# Designing a nanobody against a Cupriavidus DUF397 protein

The target is a DUF397 domain-containing protein from Cupriavidus: MTTLTIVHNGTSLQISGTYCRGYGDSHDEPGQDACFEVERITDSGVDVTHLHDMDEISDLALDAYLADAAFEAGQAADLKRDEVLA

The starting nanobody, numbered sequentially along its chain, is: EVQLVESGGGLVEAGGSLRLSCVASGLPVIAYSMAWFRQVPGQEREFVSHISPVRGRTYYADSVKGRFTISRDNAKNAMYLQMNELKPDDTAVYYCAADRLVSSTIPDPETYDFWGQGTQVTVSS

Computed backbone of the complex, before any changes:
């Protein structure tokens, strides 16, 4: 369960769900693209899940997840360069 | 310390082209919602173009659609605005801006955390 923040139509929403890693085709099954499966949407603590297009929010949430991952990767690289030998 | 530095502005005749650059330090451009805004003295900043983090979905103001192209180069940590078929109405100071949040609509200028100093574009008739 991962929680993300997006801005949708000028409103800040909290999105809870699960990141689904993409994978290629296999012998028995077709592959799939990466996705974010939305479970809950809240607006200032109020559940508004039923008020939104889940496919649209899922797509935005995937962007937010990937952005957070890219940001964290940059932070880790910076910390490694600044590492001080004990 | 985050810094955004624009370059590439100048004087150009109507119908000409310019390419603006925004080079970032202190933030990874690939992880941010990046945008170009422009401002004429005495007016509010006007949205020009936006590119989303990672997957790079692009959005344009109607007044520039088809003429301007936003792009990103992760290796150089830079964002670009290719401006073609320039018109006198495109004359303005152009700013790059960065925001951590992903948005489905064009954010108000107040939501952007970081701004460059601006670069002047002047289009003569």
């Amino acid at each position: 369960m991962t929680t993300l923040t997006i801005v949708h139509n000028g409103t800040s929403l909290q999105i809870s769900g699960t990141y689904c890693r993409g994978y290629g085709d296999s012998h028995d099954e077709p592959g799939q693209d990466a996705c974010f499966e939305v479970e809950r949407i809240t607006d200032s603590g109020v559940d508004v899940t039923h008020l939104h297009d889940m496919d649209e929010i899922s797509d935005l949430a995937l962007d937010a997840y990937l952005a957070d991952a890219a940001f964290e990767a940059g932070q880790a690289a910076d910390l490694k360069r600044d590492e001080v030998l004990a | 310390e985050v810094q955004l530095v624009e370059s590439g502005g100048g004087l150009v005749e109507a119908g000409g082209s310019l390419r603006l650059s925004c080079v970032a330090s202190g933030l990874p451009v690939i992880a941010y919602s990046m945008a170009w805004f422009r401002q004429v003295p005495g007016q509010e900043r006007e949205f020009v173009s936006h590119i989303s983090p990672v997957r790079g979905r692009t959005y344009y103001a109607d007044s520039v659609k088809g003429r301007f192209t936003i792009s990103r180069d992760n290796a150089k940590n830079a964002m670009y605005l290719q401006m073609n078929e320039l018109k006198p109405d495109d004359t303005a100071v152009y700013y790059c801006a960065a925001d951590r949040l992903v948005s489905s609509t064009i954010p108000d200028p107040e939501t952007y955390d970081f701004w460059g100093q601006g670069t002047q574009v002047t289009v003569s008739s």

All structures and effects of substitutions here are computed predictions, not measurements.

## The CDRs along the target's helix

What does V54I+R55Y+R57N+R100I do to the starting nanobody, the first template? It is predicted to destabilize the complex greatly. In the template, CDR2's Arg55 and Arg57 form salt bridges with target Asp59 and Asp63, and CDR3's Arg100 pairs with target Asp68. The variant cannot be placed reliably. Removing so much positive charge opposite an acidic helix is a plausible cause, though no single substitution can be blamed.

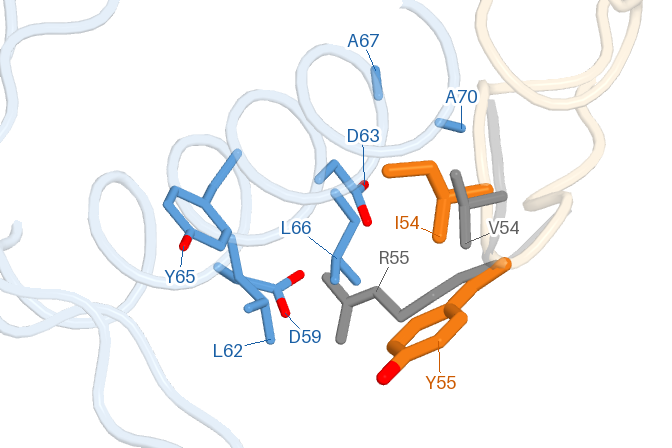
R55Y and V54I, overlaid on the template's pose near target Asp59, Asp63 and Leu66, with old side chains gray, new ones orange and target residues blue. Only one of the repeated predictions is pictured each time, with dashes for its possible hydrogen bonds; the text counts only contacts that most of the models share.

How does S52Y+P53V+R57S+L101S fare? It underperforms badly in silico, and its placement is uncertain. Binder Pro53 ordinarily rests on target Ala67, and binder Leu101 on target Val7. Serine offers less nonpolar surface than leucine, and a tyrosine at binder position 52 may crowd target Asp63, which the original serine only grazes.

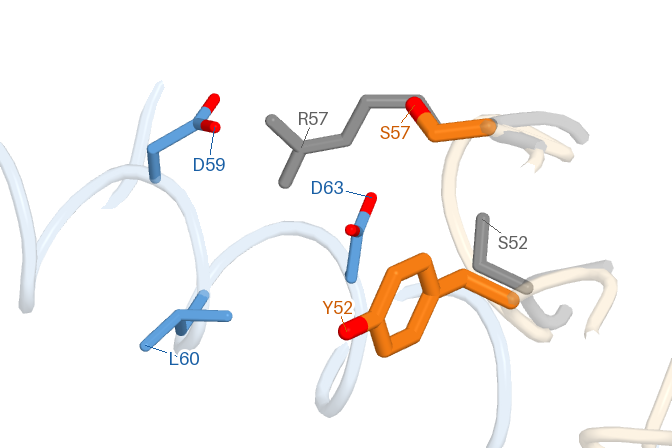
R57S and S52Y, overlaid on the template's pose near target Asp59, Leu60 and Asp63.

What follows from Y32I+V54I+L101F+S103G? The modelled interaction gets much weaker. In the template, binder Tyr32, Val54 and Leu101 lie against target Phe71, Leu66 and Val7, respectively, while binder Ser103 hydrogen-bonds to the backbone of that valine. No dependable structure emerges, but the result hints that shape matters here as well as hydrophobicity.

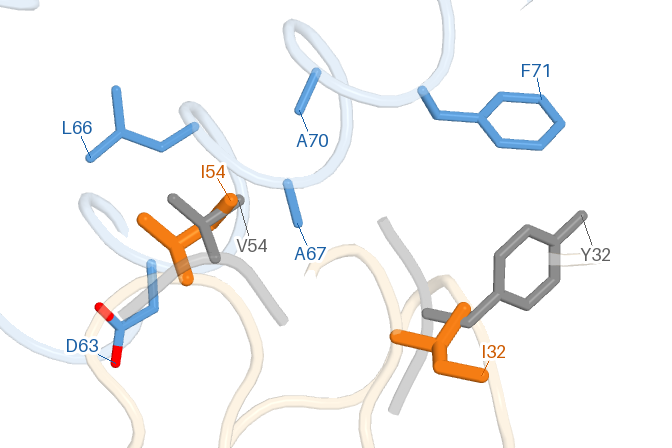
V54I and Y32I beside target Leu66, Ala67, Ala70 and Phe71.

How does Y32L+S52R+R55N+R57I compare with the template? It is inferior by the score, with no trustworthy binding geometry. CDR1 gives up the aromatic ring that meets target Phe71, and CDR2 gives up the arginines facing target Asp59 and Asp63. A new arginine at binder position 52 apparently does not make up for these changes.

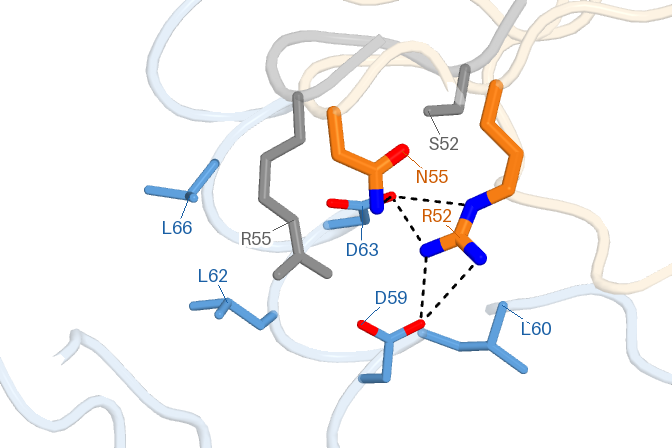
R55N and S52R beside target Asp59, Leu62, Asp63 and Leu66.

## CDR3 and the edge of CDR2

What is the effect of A31F+R57L+V102S+S103A? The variant is predicted to destabilize the complex severely, and its contacts cannot be assigned. The template's Val102 sits against target Asp63 and Ala64 while its backbone hydrogen-bonds to that of target Val7, so it spans helix and strand. A small polar serine may fill that space poorly. Phenylalanine may also be too large where binder Ala31 meets target Ala70 and Phe71.

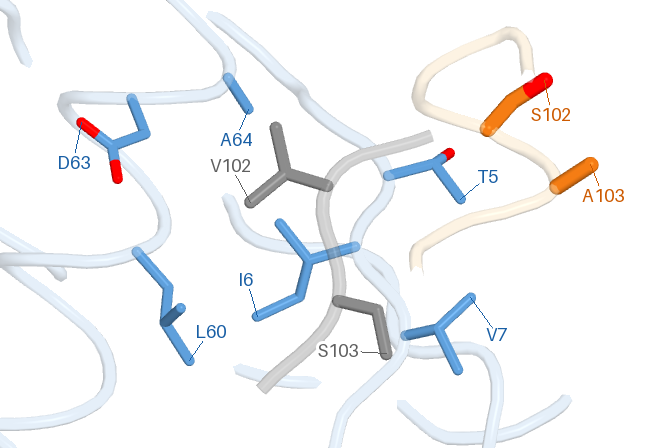
V102S and S103A, overlaid on the template's pose near target Val7, Leu60, Asp63 and Ala64.

What happens with S52G+T105D? The modelled interaction is essentially unchanged, and the template stays. Binder Ser52 only brushes target Asp63, and binder Thr105 leans on Asn9 in a target loop. Neither replacement holds a steady contact, which suggests that the original ones contribute little.

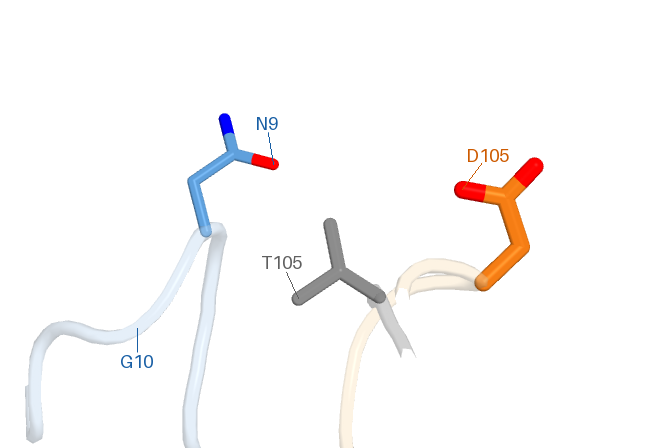
T105D beside target Asn9 and Gly10.

And with S52G+R57K+T105D+E110A? This variant outperforms in silico and becomes the template. Binder Lys57 keeps the salt bridges to target Asp59 and Asp63. Binder Asp105 now rests against target Asn9 and hydrogen-bonds to the backbone of Asn9 and Gly10, a natural role for a carboxylate near loop amides. Binder position 110 makes no lasting contact before or after. Since S52G+T105D was neutral, the gain seems to need R57K, E110A or both, perhaps acting together with the aspartate.

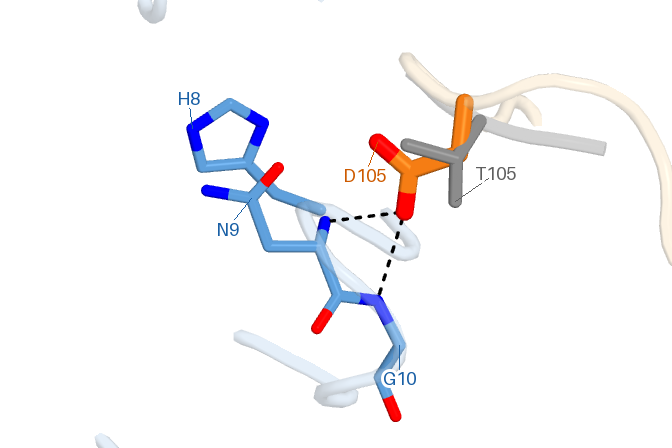
T105D beside target His8, Asn9 and Gly10.

Where does K57L+D113S lead? It is superior by the score, and both substitutions are carried forward. Binder Leu57 gives up the salt bridges and only skims target Asp63, so a charge here appears dispensable. Binder position 113 stays clear of the target. Elsewhere, binder Val102 gains contact with target Leu60, while binder Arg55 loses its hydrogen bond to the backbone of target Asp59. The added nonpolar packing may help, as may removing a negative charge when the target is acidic, but the substitutions are not tested separately.

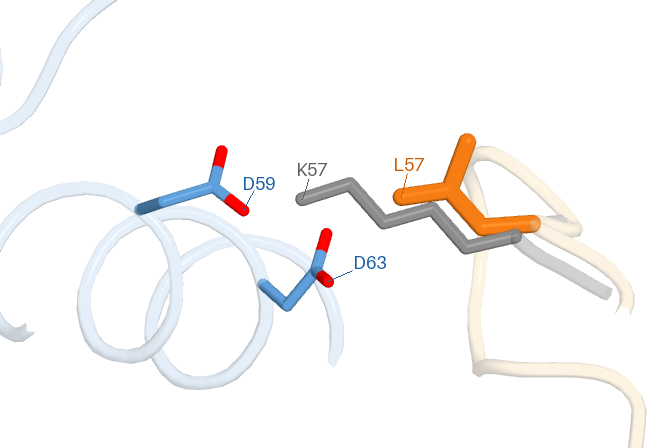
K57L beside target Asp59 and Asp63.

## Where the target's strand meets its helix

How does the template respond to I30E+L101R+V102T+S103G? The modelled interaction gets weaker. In CDR3, Arg101 keeps target Val7 but loses the leucine's contact with target Thr5. Binder Thr102 retains the backbone hydrogen bond but no longer packs against target Leu60 or Asp63, and Gly103 makes only glancing contacts. Binder Ser104 also parts from target Leu60, while CDR1's position 30 remains marginal. Looser CDR3 packing is the likely explanation.

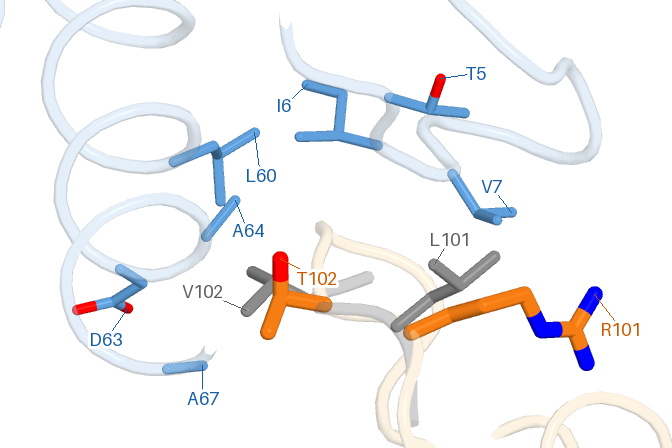
V102T and L101R beside target Thr5, Val7, Leu60 and Ala64.

What comes of V54I+L57I+V102A+S103A? It is far inferior by the score and has no reliable placement. The alanines trim the binder side chains that meet target Val7, Leu60, Asp63 and Ala64, which could leave a gap between strand and helix. The CDR2 substitutions may share the blame, since isoleucine adds bulk where binder Val54 already meets target Leu66.

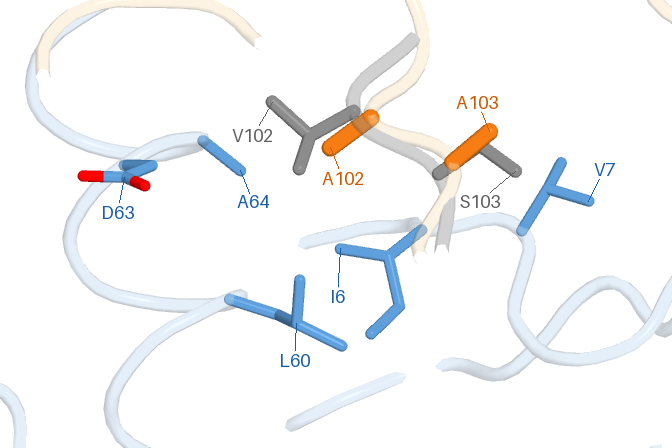
V102A and S103A beside target Val7, Leu60, Asp63 and Ala64.

What does G52T+P107G do? It is predicted to stabilize the complex and becomes the template. Binder Thr52 makes only light contact with target Asp63, and binder position 107 has no steady partner as either residue. However, binder Ser103 regains the hydrogen bond to the target's Val7 backbone that it had at the start. Replacing rigid proline with glycine may let CDR3 settle along the strand, though the substituted residues' own contacts do not explain the gain.

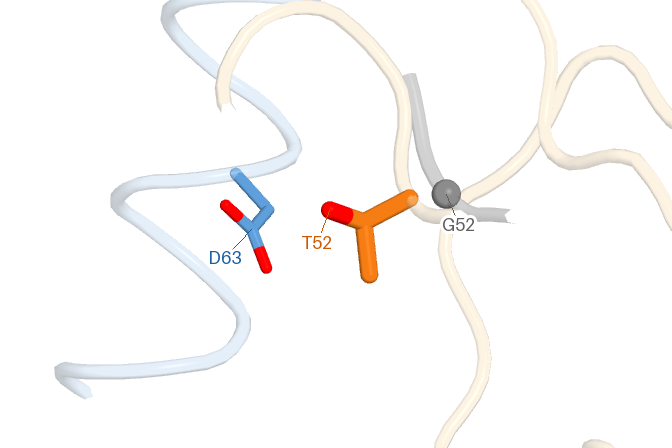
G52T beside target Asp63.

How does V102A+D105T perform? It underperforms by a wide margin in silico. Binder Ala102 keeps its backbone pairing with target Val7, but neither it nor Ser104 packs against target Leu60 any longer. Binder Thr105 still touches target Asn9 but lacks the aspartate's hydrogen bonds to the loop backbone. Either loss could matter, and backbone pairing alone does not seem to be enough.

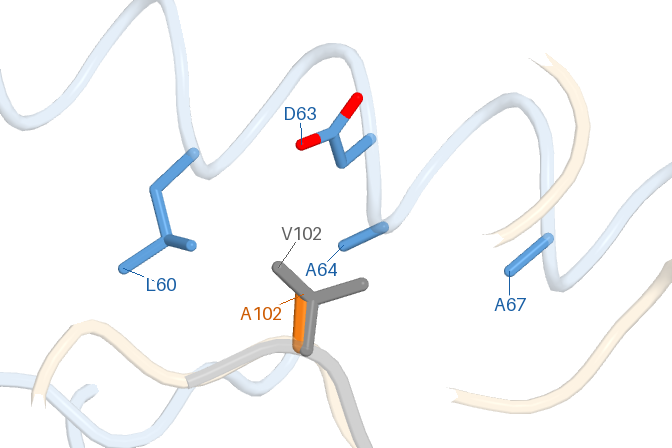
V102A beside target Leu60, Asp63, Ala64 and Ala67.

## The target's Phe71 patch and strand edge

What is the outcome of P28D+S103I? The pair is predicted to destabilize the complex. In CDR1, Pro28 lies against the ring of target Phe71, whereas Asp28 merely grazes target Gly74. In CDR3, Ile103 has no hydroxyl and loses the hydrogen bond to target Val7, and nearby Asp105 lets go of target Asn9 and Gly10. A bulky residue at 103 may therefore displace its neighbours.

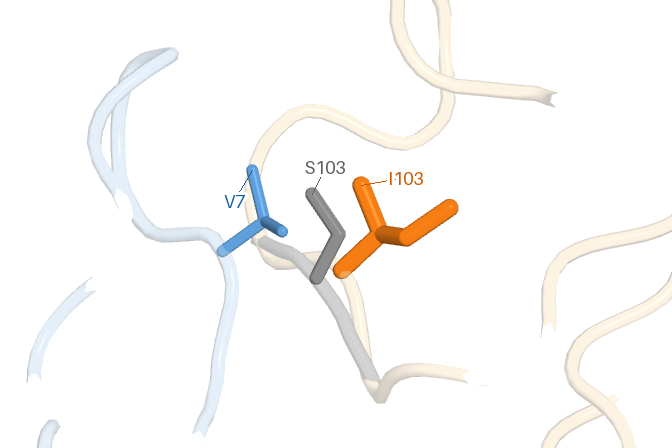
S103I beside target Val7.

Where does I30L+A31G+V54T+R100N stand? It is markedly inferior by the score, with no clear binding geometry. Glycine removes the methyl group of binder Ala31, which meets target Ala70 and Phe71, and threonine brings a hydroxyl to the position facing target Leu66. Asparagine cannot reproduce the salt bridge from binder Arg100 to target Asp68. Together these changes probably erode the fit along the helix.

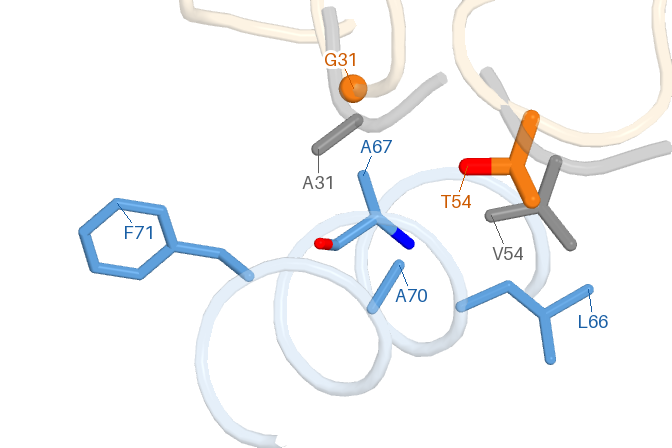
V54T and A31G beside target Leu66, Ala67, Ala70 and Phe71.

What about P28T+V102T? The modelled interaction weakens. Binder Thr28 loses the proline's contact with target Phe71. Binder Thr102, similar in shape to valine, keeps target Leu60 and Ala64 and adds a hydrogen bond to the latter's backbone, but drops its packing against target Asp63. The cost may come from the lost proline contact, from a polar group in a largely nonpolar spot, or from both.

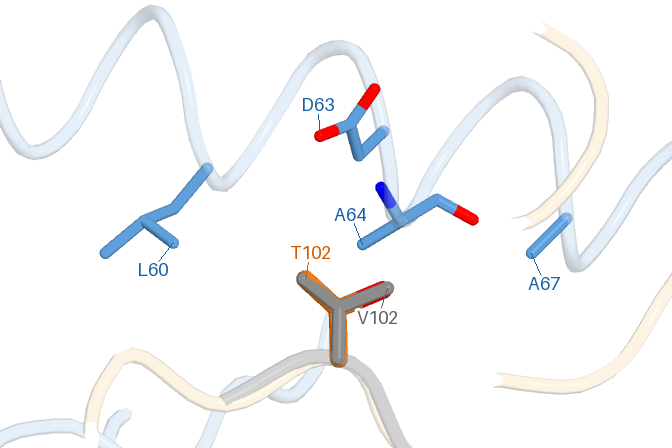
V102T beside target Leu60, Asp63, Ala64 and Ala67.

How does V54L+R55N+R100A+S104Y turn out? It underperforms heavily in silico and cannot be positioned with confidence. It removes the arginines that pair with target Asp59, Asp63 and Asp68. It also replaces binder Ser104, which hydrogen-bonds to target Val7, His8 and Asn9 and nestles against target Leu60. A tyrosine ring may not fit there, although the lost charges could equally account for the result.

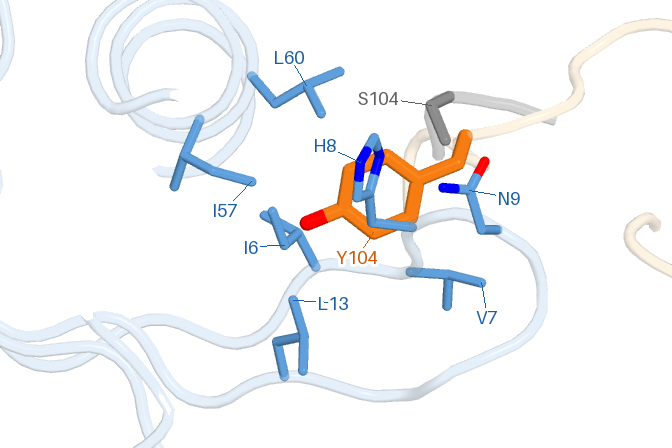
S104Y, overlaid on the template's pose near target Val7, His8, Asn9 and Leu60.

What results from S103F+D105H? The modelled interaction becomes far weaker. Binder Phe103 still lies on target Val7 but lacks the serine's hydrogen bond. Binder His105 hydrogen-bonds to target Asn9 but loses the aspartate's bonds to the backbone of Asn9 and Gly10, and binder Ser104 loses contact with target Leu60. The larger rings plausibly keep this stretch of CDR3 from seating closely.

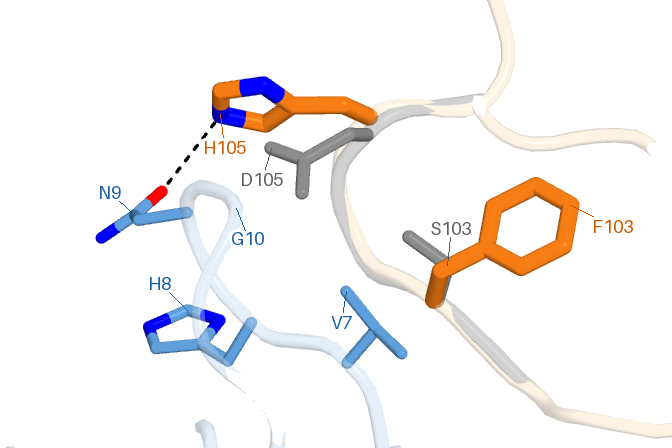
D105H and S103F beside target Val7, His8, Asn9 and Gly10.

## The whole interface

The best design overall carries S52T+R57L+T105D+P107G+E110A+D113S relative to the start. It far outperforms the starting nanobody in silico, and its interface is predicted with confidence.

Its sequence is: EVQLVESGGGLVEAGGSLRLSCVASGLPVIAYSMAWFRQVPGQEREFVSHITPVRGLTYYADSVKGRFTISRDNAKNAMYLQMNELKPDDTAVYYCAADRLVSSDIGDPATYSFWGQGTQVTVSS

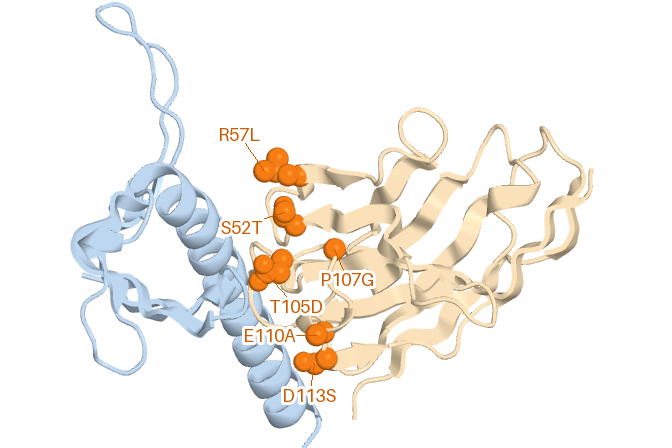
The final complex, with the target pale blue, the binder pale orange and side chains that differ from the start as orange spheres.

The predictions favor a CDR3 that runs closely along the target's strand. Binder Leu101 covers target Thr5 and Val7, while binder Val102 and Ser104 pair with the backbone of Val7. Position 102 is best served by nonpolar valine, which reaches target Leu60 and Ala64. Small hydrogen-bonding serines suit binder positions 103 and 104, and aspartate at 105 suits the backbone of target Asn9 and Gly10.

Along the helix, the predictions favor arginine at binder positions 55 and 100, where it both pairs with target aspartates and lies against hydrophobic neighbours. Binder Pro28, Ala31 and Tyr32 supply nonpolar surface around target Phe71, and the binder's compact Pro53 and Val54 meet target Ala67 and Leu66. Binder position 57 needs no charge, and positions 52, 107, 110 and 113 leave room for change.

The changes to avoid, judging from variants that always combine substitutions, are a smaller or more polar residue at binder position 102, bulky residues at 103 to 105, removal of Arg55 or Arg100, and disturbance of the packing around target Leu66 and Phe71.